The starting design is a nanobody of 116 residues directed at large ribosomal subunit protein uL14c. Its CDR2 and CDR3 lie across a patch of target strands and the loops beside them.

Target: MIQPQTHLNVADNSGARELMCIRIIGASNRRYAHIGDVIVAVIKEAVPNMPLERSEVVRAVIVRTCKELKRDNGMIIRYDDNAAVVIDQEGNPKGTRIFGAIARELRQLNFTKIVSLAPEVL

Starting design: QLQLVESGGGLVQAGGSMRLSCAASGTYDIAYMGWHRQAPGKQRELVAKIIYDFPLYDDSVKGRFTISRDNTKNTVYLQMNSLKVEDTAVYYCAAKILENIEYTYWGQGTQVTVSS

The two are predicted to dock like this:
């Protein structure tokens, strides 16, 4: 489950490696973030010599979660980690590559550029 | 446009205390407020920030400085205790709004001088 202070892997090449969730955007009393939710996060680890640095604040969208997701066809899917993609103010990815699988629900939620960059959509 | 007004700087003896304030204009969703400092001949460096209600501190000030935020007034405070000569710098307020989190708004700066 993803909530404030949950740490997330970064699934892109933006320069951030690890984030910590600070706030879930859009619902003041929501306790948990789900696939496709946008969060405000702080960078906990970053790649050296890139624009994104530790302690900087970013927006990110949840692309994987360890929590089981039950789909309409009865299939249950669970990812190996909690992961997010760093985005700009328009919702576009800041990086140019996505690492690992991302949830297919992101397409219906209008994250089409992120989906197009992903090697796997499950 | 967001504007930041700092106050509270000045001269203080080593071991003393000082409180900085920074008020933000307007009715923005401010995701981040914080303080940076720049000593003569040095690069501007982070001192403390508060992301909504979550504070972060540079290691050099942990335990001595406390950042806090009054969301009803869009004002951030920096309580500085056990001041050292090395804390002498111009202190700049910084903020980021949710709608443009990549852009940093800066104040004009306030001088803090710690005498031995």
């Amino acid at each position: 489950m993803i909530q404030p202070q949950t740490h997330l892997n970064v699934a892109d090449n933006s320069g951030a490696r690890e984030l910590m969730c600070i706030r879930i955007i859009g619902a003041s009393n929501r306790r948990y973030a789900h696939i496709g939710d946008v969060i405000v996060a702080v960078i906990k680890e970053a790649v050296p010599n890139m624009p994104l640095e530790r302690s900087e604040v970013v927006r990110a969208v949840i692309v994987r979660t360890c929590k089981e997701l039950k789909r309409d066809n009865g299939m249950i899917i669970r990812y190996d980690d909690n992961a997010a993609v760093v985005i700009d103010q328009e919702g576009n990815p800041k990086g140019t590559r996505i690492f690992g699988a991302i949830a297919r629900e992101l397409r219906q939620l209008n994250f089409t550029k992120i989906v197009s960059l992903a090697p796997e959509v499950l | 446009q967001l504007q930041l007004v700092e106050s509270g700087g000045g001269l203080v003896q080593a071991g003393g205390s000082m409180r900085l304030s920074c008020a933000a204009s307007g009715t923005y969703d401010i995701a981040y407020m914080g303080w940076h400092r720049q000593a003569p001949g040095k690069q501007r460096e982070l001192v403390a920030k508060i992301i909504y209600d979550f504070p972060l501190y540079d290691d050099s000030v942990k335990g001595r400085f406390t950042i806090s935020r009054d969301n009803t007034k869009n004002t951030v405070y920096l309580q500085m205790n056990s001041l050292k000569v090395e804390d002498t710098a111009v202190y700049y307020c910084a903020a980021k709004i949710l709608e443009n989190i990549e852009y940093t708004y800066w104040g004009q700066g306030t001088q803090v001088t710690v005498s031995s």

Numbering runs sequentially along each chain, not by an antibody scheme. The binder's I51, Y52 and F54 cover the target's M20, I22, R23, V40, V42 and V57, while its L98, I101 and E102 reach the target's I25, V57, R59 and K94. Nothing here was measured: structures and binding effects alike are computational predictions. Each variant is made from and compared with the baseline, the best design so far.

## Variant 1: F54Y

The binder's F54 rests against the target's M20 and I22. Is predicted binding increased, decreased or unchanged by F54Y?

Greatly increased, and this variant becomes the baseline. Y54 touches the same two residues, so the contacts alone do not explain the gain. Tyrosine keeps the ring and adds a hydroxyl, which may suit the edge of a hydrophobic patch.

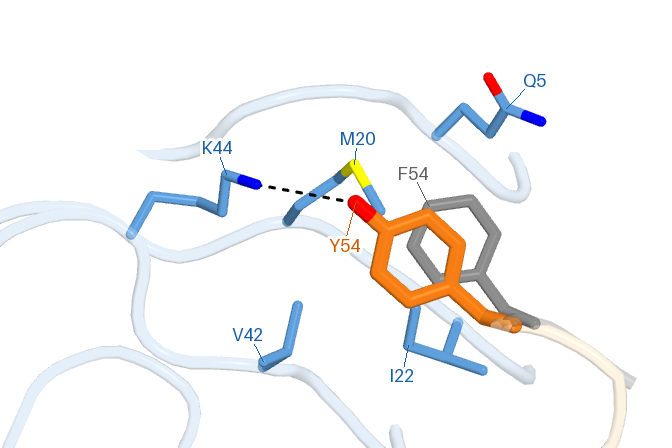
F54Y, with the old side chain in gray, the new one in orange, and target residues including M20, I22 and K44 in blue. The close-ups each come from a single predicted structure, whose polar contacts are dashed; only those that persist from model to model count as bonds in the text.

## Variant 2: Y54H

The binder's Y54 now covers the target's M20 and I22. Is the interaction likely to be reinforced by Y54H?

No, it is predicted to be severely undermined. H54 still meets both residues, but its smaller, more polar ring is probably a poorer partner for their nonpolar side chains.

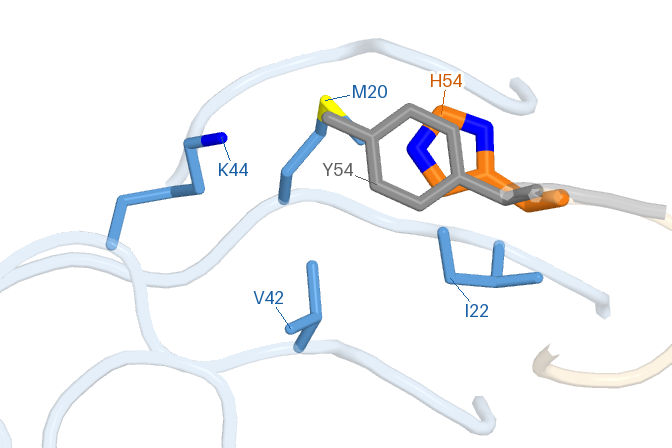
Y54H beside the target's M20, I22, V42 and K44.

## Variant 3: Y52W

The binder's Y52 lies against the target's I22, R23 and V40 and hydrogen-bonds to R23. Is Y52W affinity-enhancing, affinity-reducing or affinity-neutral in the predictions?

Strongly affinity-reducing, as computed. The variant cannot be placed reliably on the target, so its contacts are unknown. The larger indole may not fit, and it lacks tyrosine's hydroxyl.

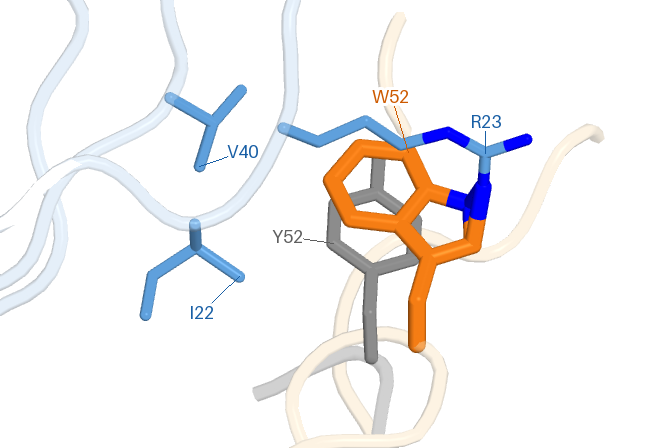
Y52W with the target's I22, R23 and V40.

## Variant 4: K49R and I51L

The binder's K49 hydrogen-bonds to the backbone of target S55, and its I51 nestles among target I22, V42 and V57. What would you expect from K49R with I51L?

Expect much weaker binding. No dependable bound arrangement emerges. Leucine branches at a different carbon and arginine has a bulkier tip, so either could disturb the fit.

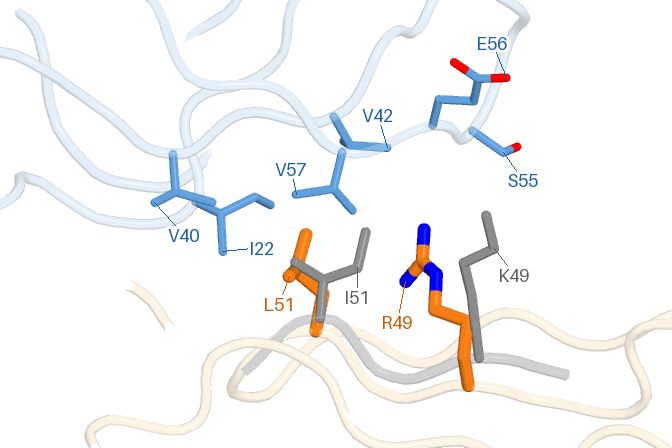
K49R and I51L near the target's I22, V42, S55 and V57.

## Variant 5: Y52M

The baseline retains Y52, with its hydrogen bond to target R23 and its contacts with I22 and V40. Would swapping it for the Y52M variant improve our hit?

No, a large setback is predicted, and the binding pose is uncertain. Methionine is hydrophobic, but a flexible chain probably cannot replace a flat ring bearing a hydroxyl.

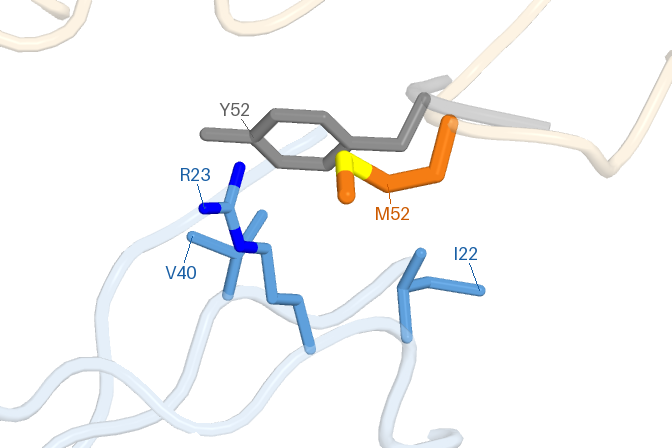
Y52M laid onto the earlier design's pose, with the target's I22, R23 and V40.

## Variant 6: I51L and Y54F

The binder's I51 touches target I22, V42 and V57, and its Y54 touches M20 and I22. If I51L and Y54F were made, would binding suffer?

Yes, predicted binding suffers badly, with no trustworthy pose to inspect. Y54F undoes the earlier gain and is a likely contributor, while the share due to I51L is not isolated.

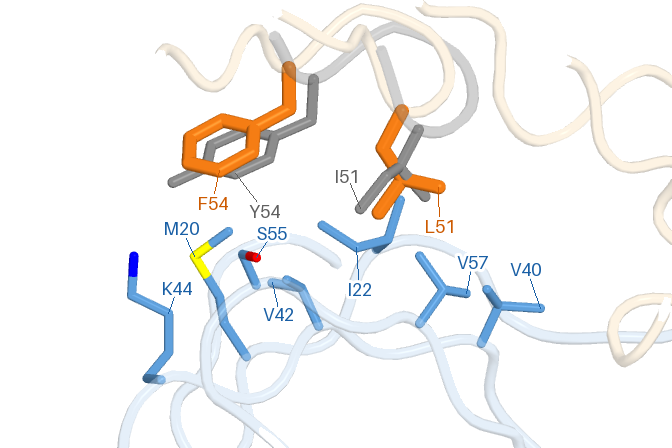
I51L and Y54F with the target's M20, I22, V42 and V57.

## Variant 7: L56I and I101L

The binder's L56 leans on target S55, and its I101 on V57 and R59. How would you classify the effect of L56I with I101L on binding?

Predicted binding is increased, and both substitutions join the baseline. I56 stays against S55, while L101 meets the target's V58 and R59. Both swaps preserve size and alter branching, which suggests a better match of shape, though neither can be credited alone.

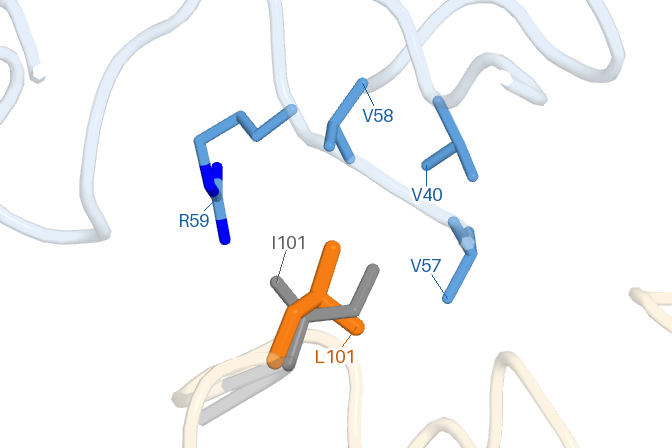
I101L beside the target's V57, V58 and R59.

## Variant 8: L98P and N100S

The binder's L98 contacts target I25 and makes a backbone hydrogen bond to R59, while its N100 only grazes Q89. Are L98P and N100S likely to reinforce the interaction?

No, they are predicted to undermine it greatly. P98 keeps the hydrogen bond but loses I25, and S100 still grazes Q89. The lost hydrophobic contact is a plausible cause, although the two effects are not separated.

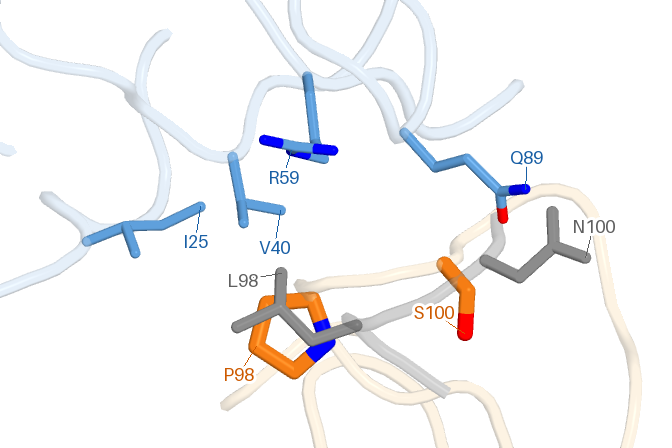
L98P and N100S with the target's I25, R59 and Q89.

## Variant 9: K96H and N100S

In the baseline, K96 has only marginal contact with target V57, as N100 does with Q89. Would you categorise K96H with N100S as enhancing, reducing or neutral for affinity?

Roughly affinity-neutral by prediction, so the baseline stays. H96 has no stable target contact, and S100 just brushes Q89. Elsewhere, binder Y32 settles against V57 while binder Y52 loses I22. Positions 96 and 100 seem peripheral.

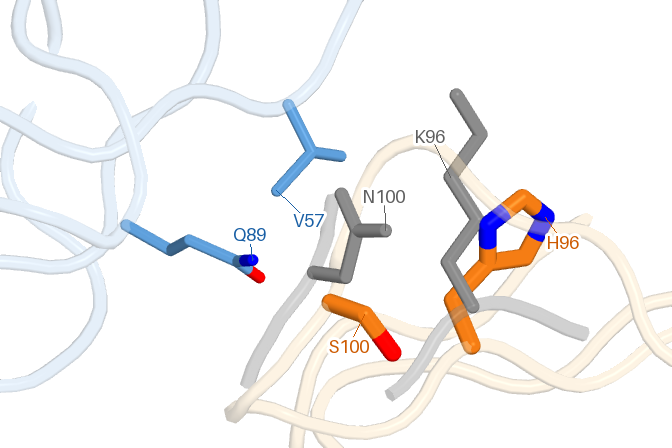
K96H and N100S near the target's V57 and Q89.

## Variant 10: Y32E

The binder's Y32, in CDR1, skims target V57. What would you expect if Y32E were applied?

Expect stronger binding, and E32 is carried forward. It too only skims V57, so the contacts do not account for the improvement. Removing a bulky ring from the rim of the interface is one possible benefit.

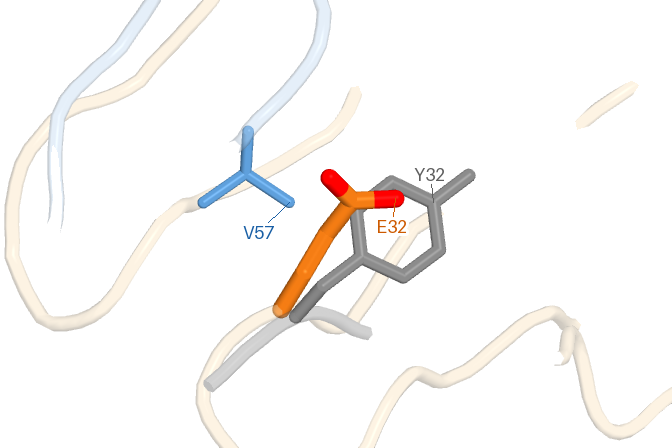
Y32E beside the target's V57.

## Variant 11: Y54P and E99R

In this baseline, Y54 covers target M20, I22 and V42 and hydrogen-bonds to K44, while E99 lightly brushes target R59 and Q89. Would moving to Y54P with E99R improve our hit?

No, the prediction is a major setback, without a reliable pose. Proline removes the ring and hydroxyl and constrains the backbone. Arginine might also be repelled by the target's R59, so either substitution could be responsible.

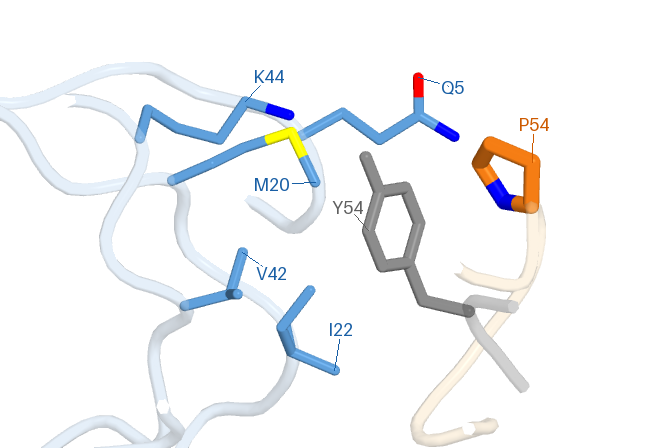
Y54P laid onto the earlier design's pose, with the target's M20, I22, V42 and K44.

## Variant 12: I51E

The binder's I51 sits among the target's I22, V42 and V57. If I51E were made, would binding suffer?

Yes, modelled binding suffers heavily. E51 keeps only V57, and binder L101 loses its contact with target R59. Placing a carboxylate among nonpolar side chains probably strips away its water without offering a polar partner.

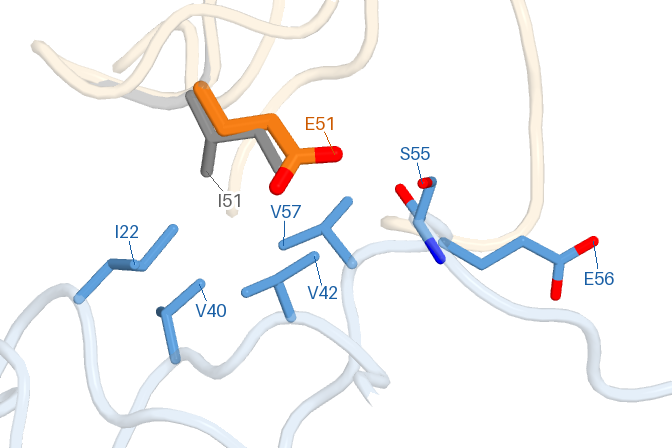
I51E amid the target's I22, V42 and V57.

## Variant 13: I51V and E102D

The binder's I51 contacts target I22, V42 and V57, and its E102 forms a salt bridge with K94. Is binding increased, decreased or unchanged by I51V with E102D?

About unchanged in the prediction, and the baseline is kept. V51 reaches the same hydrophobic residues, and D102 preserves the salt bridge. Each side chain loses a carbon but retains its chemistry, which appears to be enough.

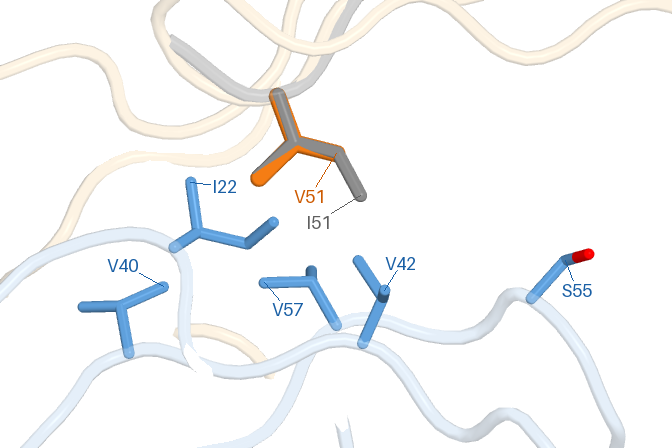
I51V with the target's I22, V42 and V57.

## Variant 14: Y52H

The binder's Y52 spans target I22, R23 and V40. Is Y52H likely to reinforce the interaction?

No, it is expected to undermine it sharply. H52 holds I22 and R23 but loses V40, although binder L98 gains packing against target R59. A smaller, more polar ring seems a poor match for this surface.

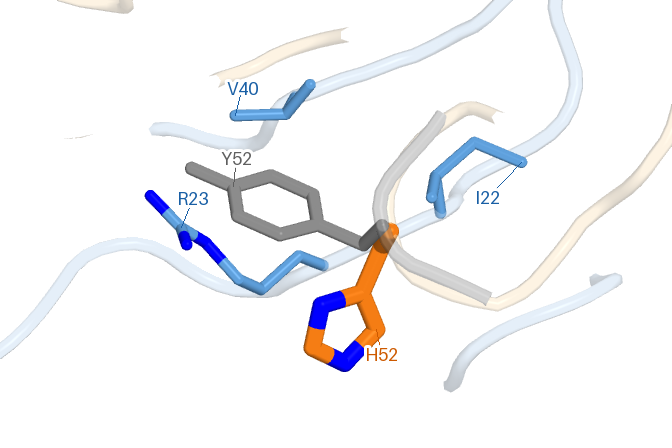
Y52H beside the target's I22, R23 and V40.

## Variant 15: Y52L and L98I

The binder's Y52 meets target I22, R23 and V40, while its L98 touches I25 and bonds through its backbone to R59. Which affinity category fits Y52L with L98I?

Strongly affinity-reducing, by prediction. L52 loses V40, and I98 loses I25 while keeping the hydrogen bond. Thinner hydrophobic contact in either loop, or both, could explain the drop.

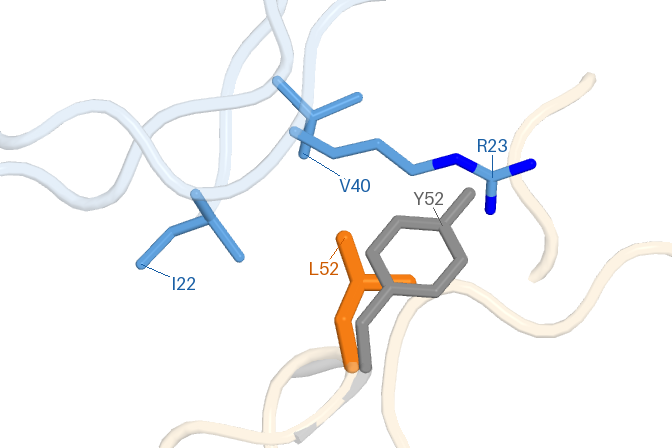
Y52L with the target's I22, R23 and V40.

## Variant 16: E32L

The binder's E32 scarcely reaches target V57. What would you expect from E32L?

Expect roughly unchanged binding, so E32 stays. L32 makes fuller contact with V57 to no evident benefit. Since leucine does about as well as glutamate, the earlier gain probably owes more to losing tyrosine than to adding charge.

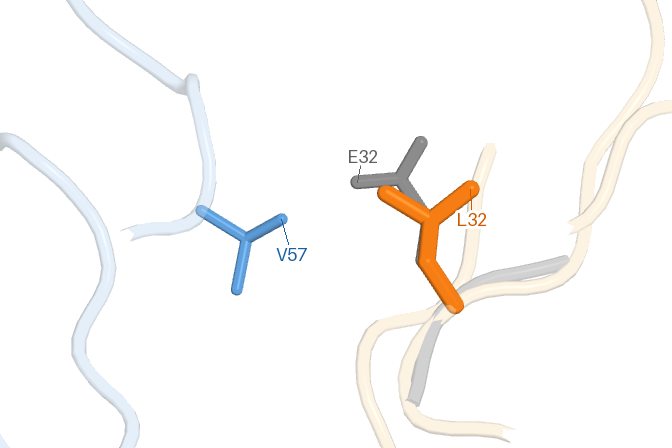
E32L next to the target's V57.

## Variant 17: I51M and L101T

The binder's I51 fits against target I22, V42 and V57, and its L101 lies along V57, V58 and R59. Would I51M with L101T be an improvement on the baseline?

No, it is computed to be a large setback. M51 keeps the same partners, whereas T101 retains only V57. This suggests that threonine is too small or polar here, but a poorer fit of methionine cannot be excluded.

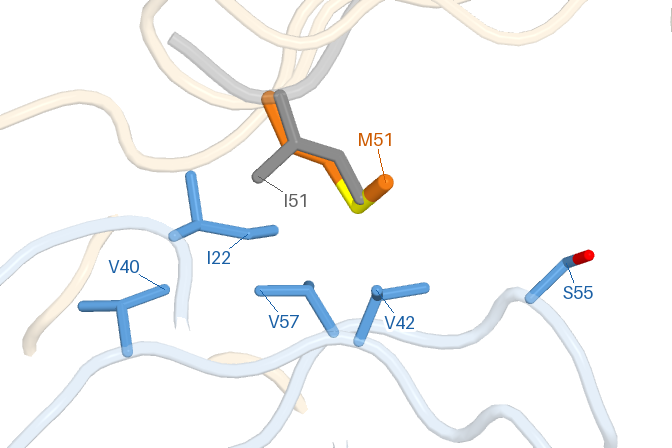
I51M among the target's I22, V42 and V57.

## Variant 18: Y52L and E99N

The binder's Y52 rests on target I22, R23 and V40, and its E99 has glancing contact with R59 and Q89. If Y52L and E99N were made, would binding suffer?

Yes, predicted binding falls steeply. L52 keeps tyrosine's partners this time, and N99 gains a backbone hydrogen bond to Q89, but binder L98 loses target I25. That loss or the missing tyrosine ring may outweigh the new bond.

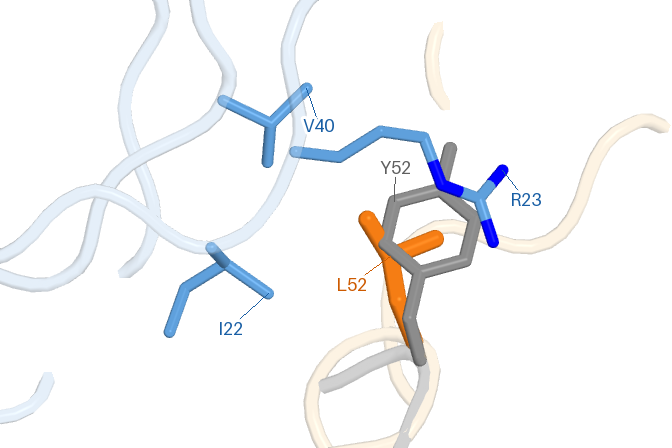
Y52L against the target's I22, R23 and V40.

## The best design and what the target favors

The best design is variant 10, which carries Y32E, F54Y, L56I and I101L. It is predicted to bind far better than the start, with a confidently modelled interface.

Final design: QLQLVESGGGLVQAGGSMRLSCAASGTYDIAEMGWHRQAPGKQRELVAKIIYDYPIYDDSVKGRFTISRDNTKNTVYLQMNSLKVEDTAVYYCAAKILENLEYTYWGQGTQVTVSS

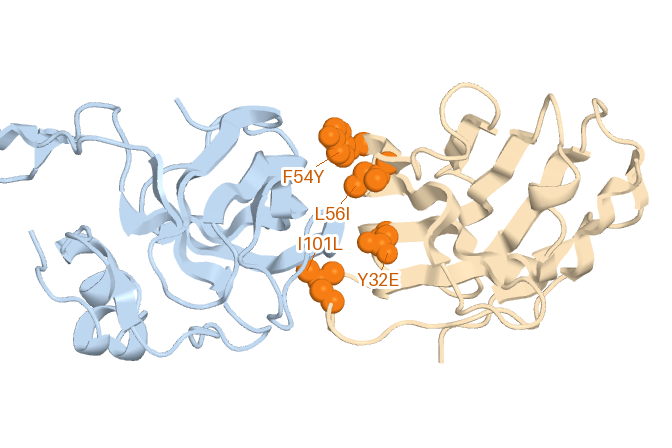
The whole final complex, with the target in pale blue, the binder in pale orange and the side chains that differ from the start as orange spheres.

The predictions favor a closely fitted CDR2 over the target's hydrophobic strands. Binder position 51 suits a nonpolar, beta-branched side chain against I22, V42 and V57: isoleucine, with valine apparently tolerated. Tyrosine is preferred both at 52, across the target's I22, R23 and V40, and at 54, where it covers M20, I22 and V42 and hydrogen-bonds to K44.

In CDR3, the favored design has leucine at 98 against target I25, with a backbone hydrogen bond to R59, and leucine at 101 along V57, V58 and R59. Around this core, binder D29 and E102 form salt bridges with target R23 and K94 respectively, and binder K49 and I56 engage target S55. Position 32 does better with glutamate or leucine than with tyrosine, and 96 and 100 appear more forgiving.

The predictions disfavor an acidic residue at 51 and every replacement tried for the tyrosines at 52 and 54, even aromatic ones. Leucine or methionine at 51, proline or isoleucine at 98 and threonine at 101 also warrant caution, though each appears only alongside another substitution.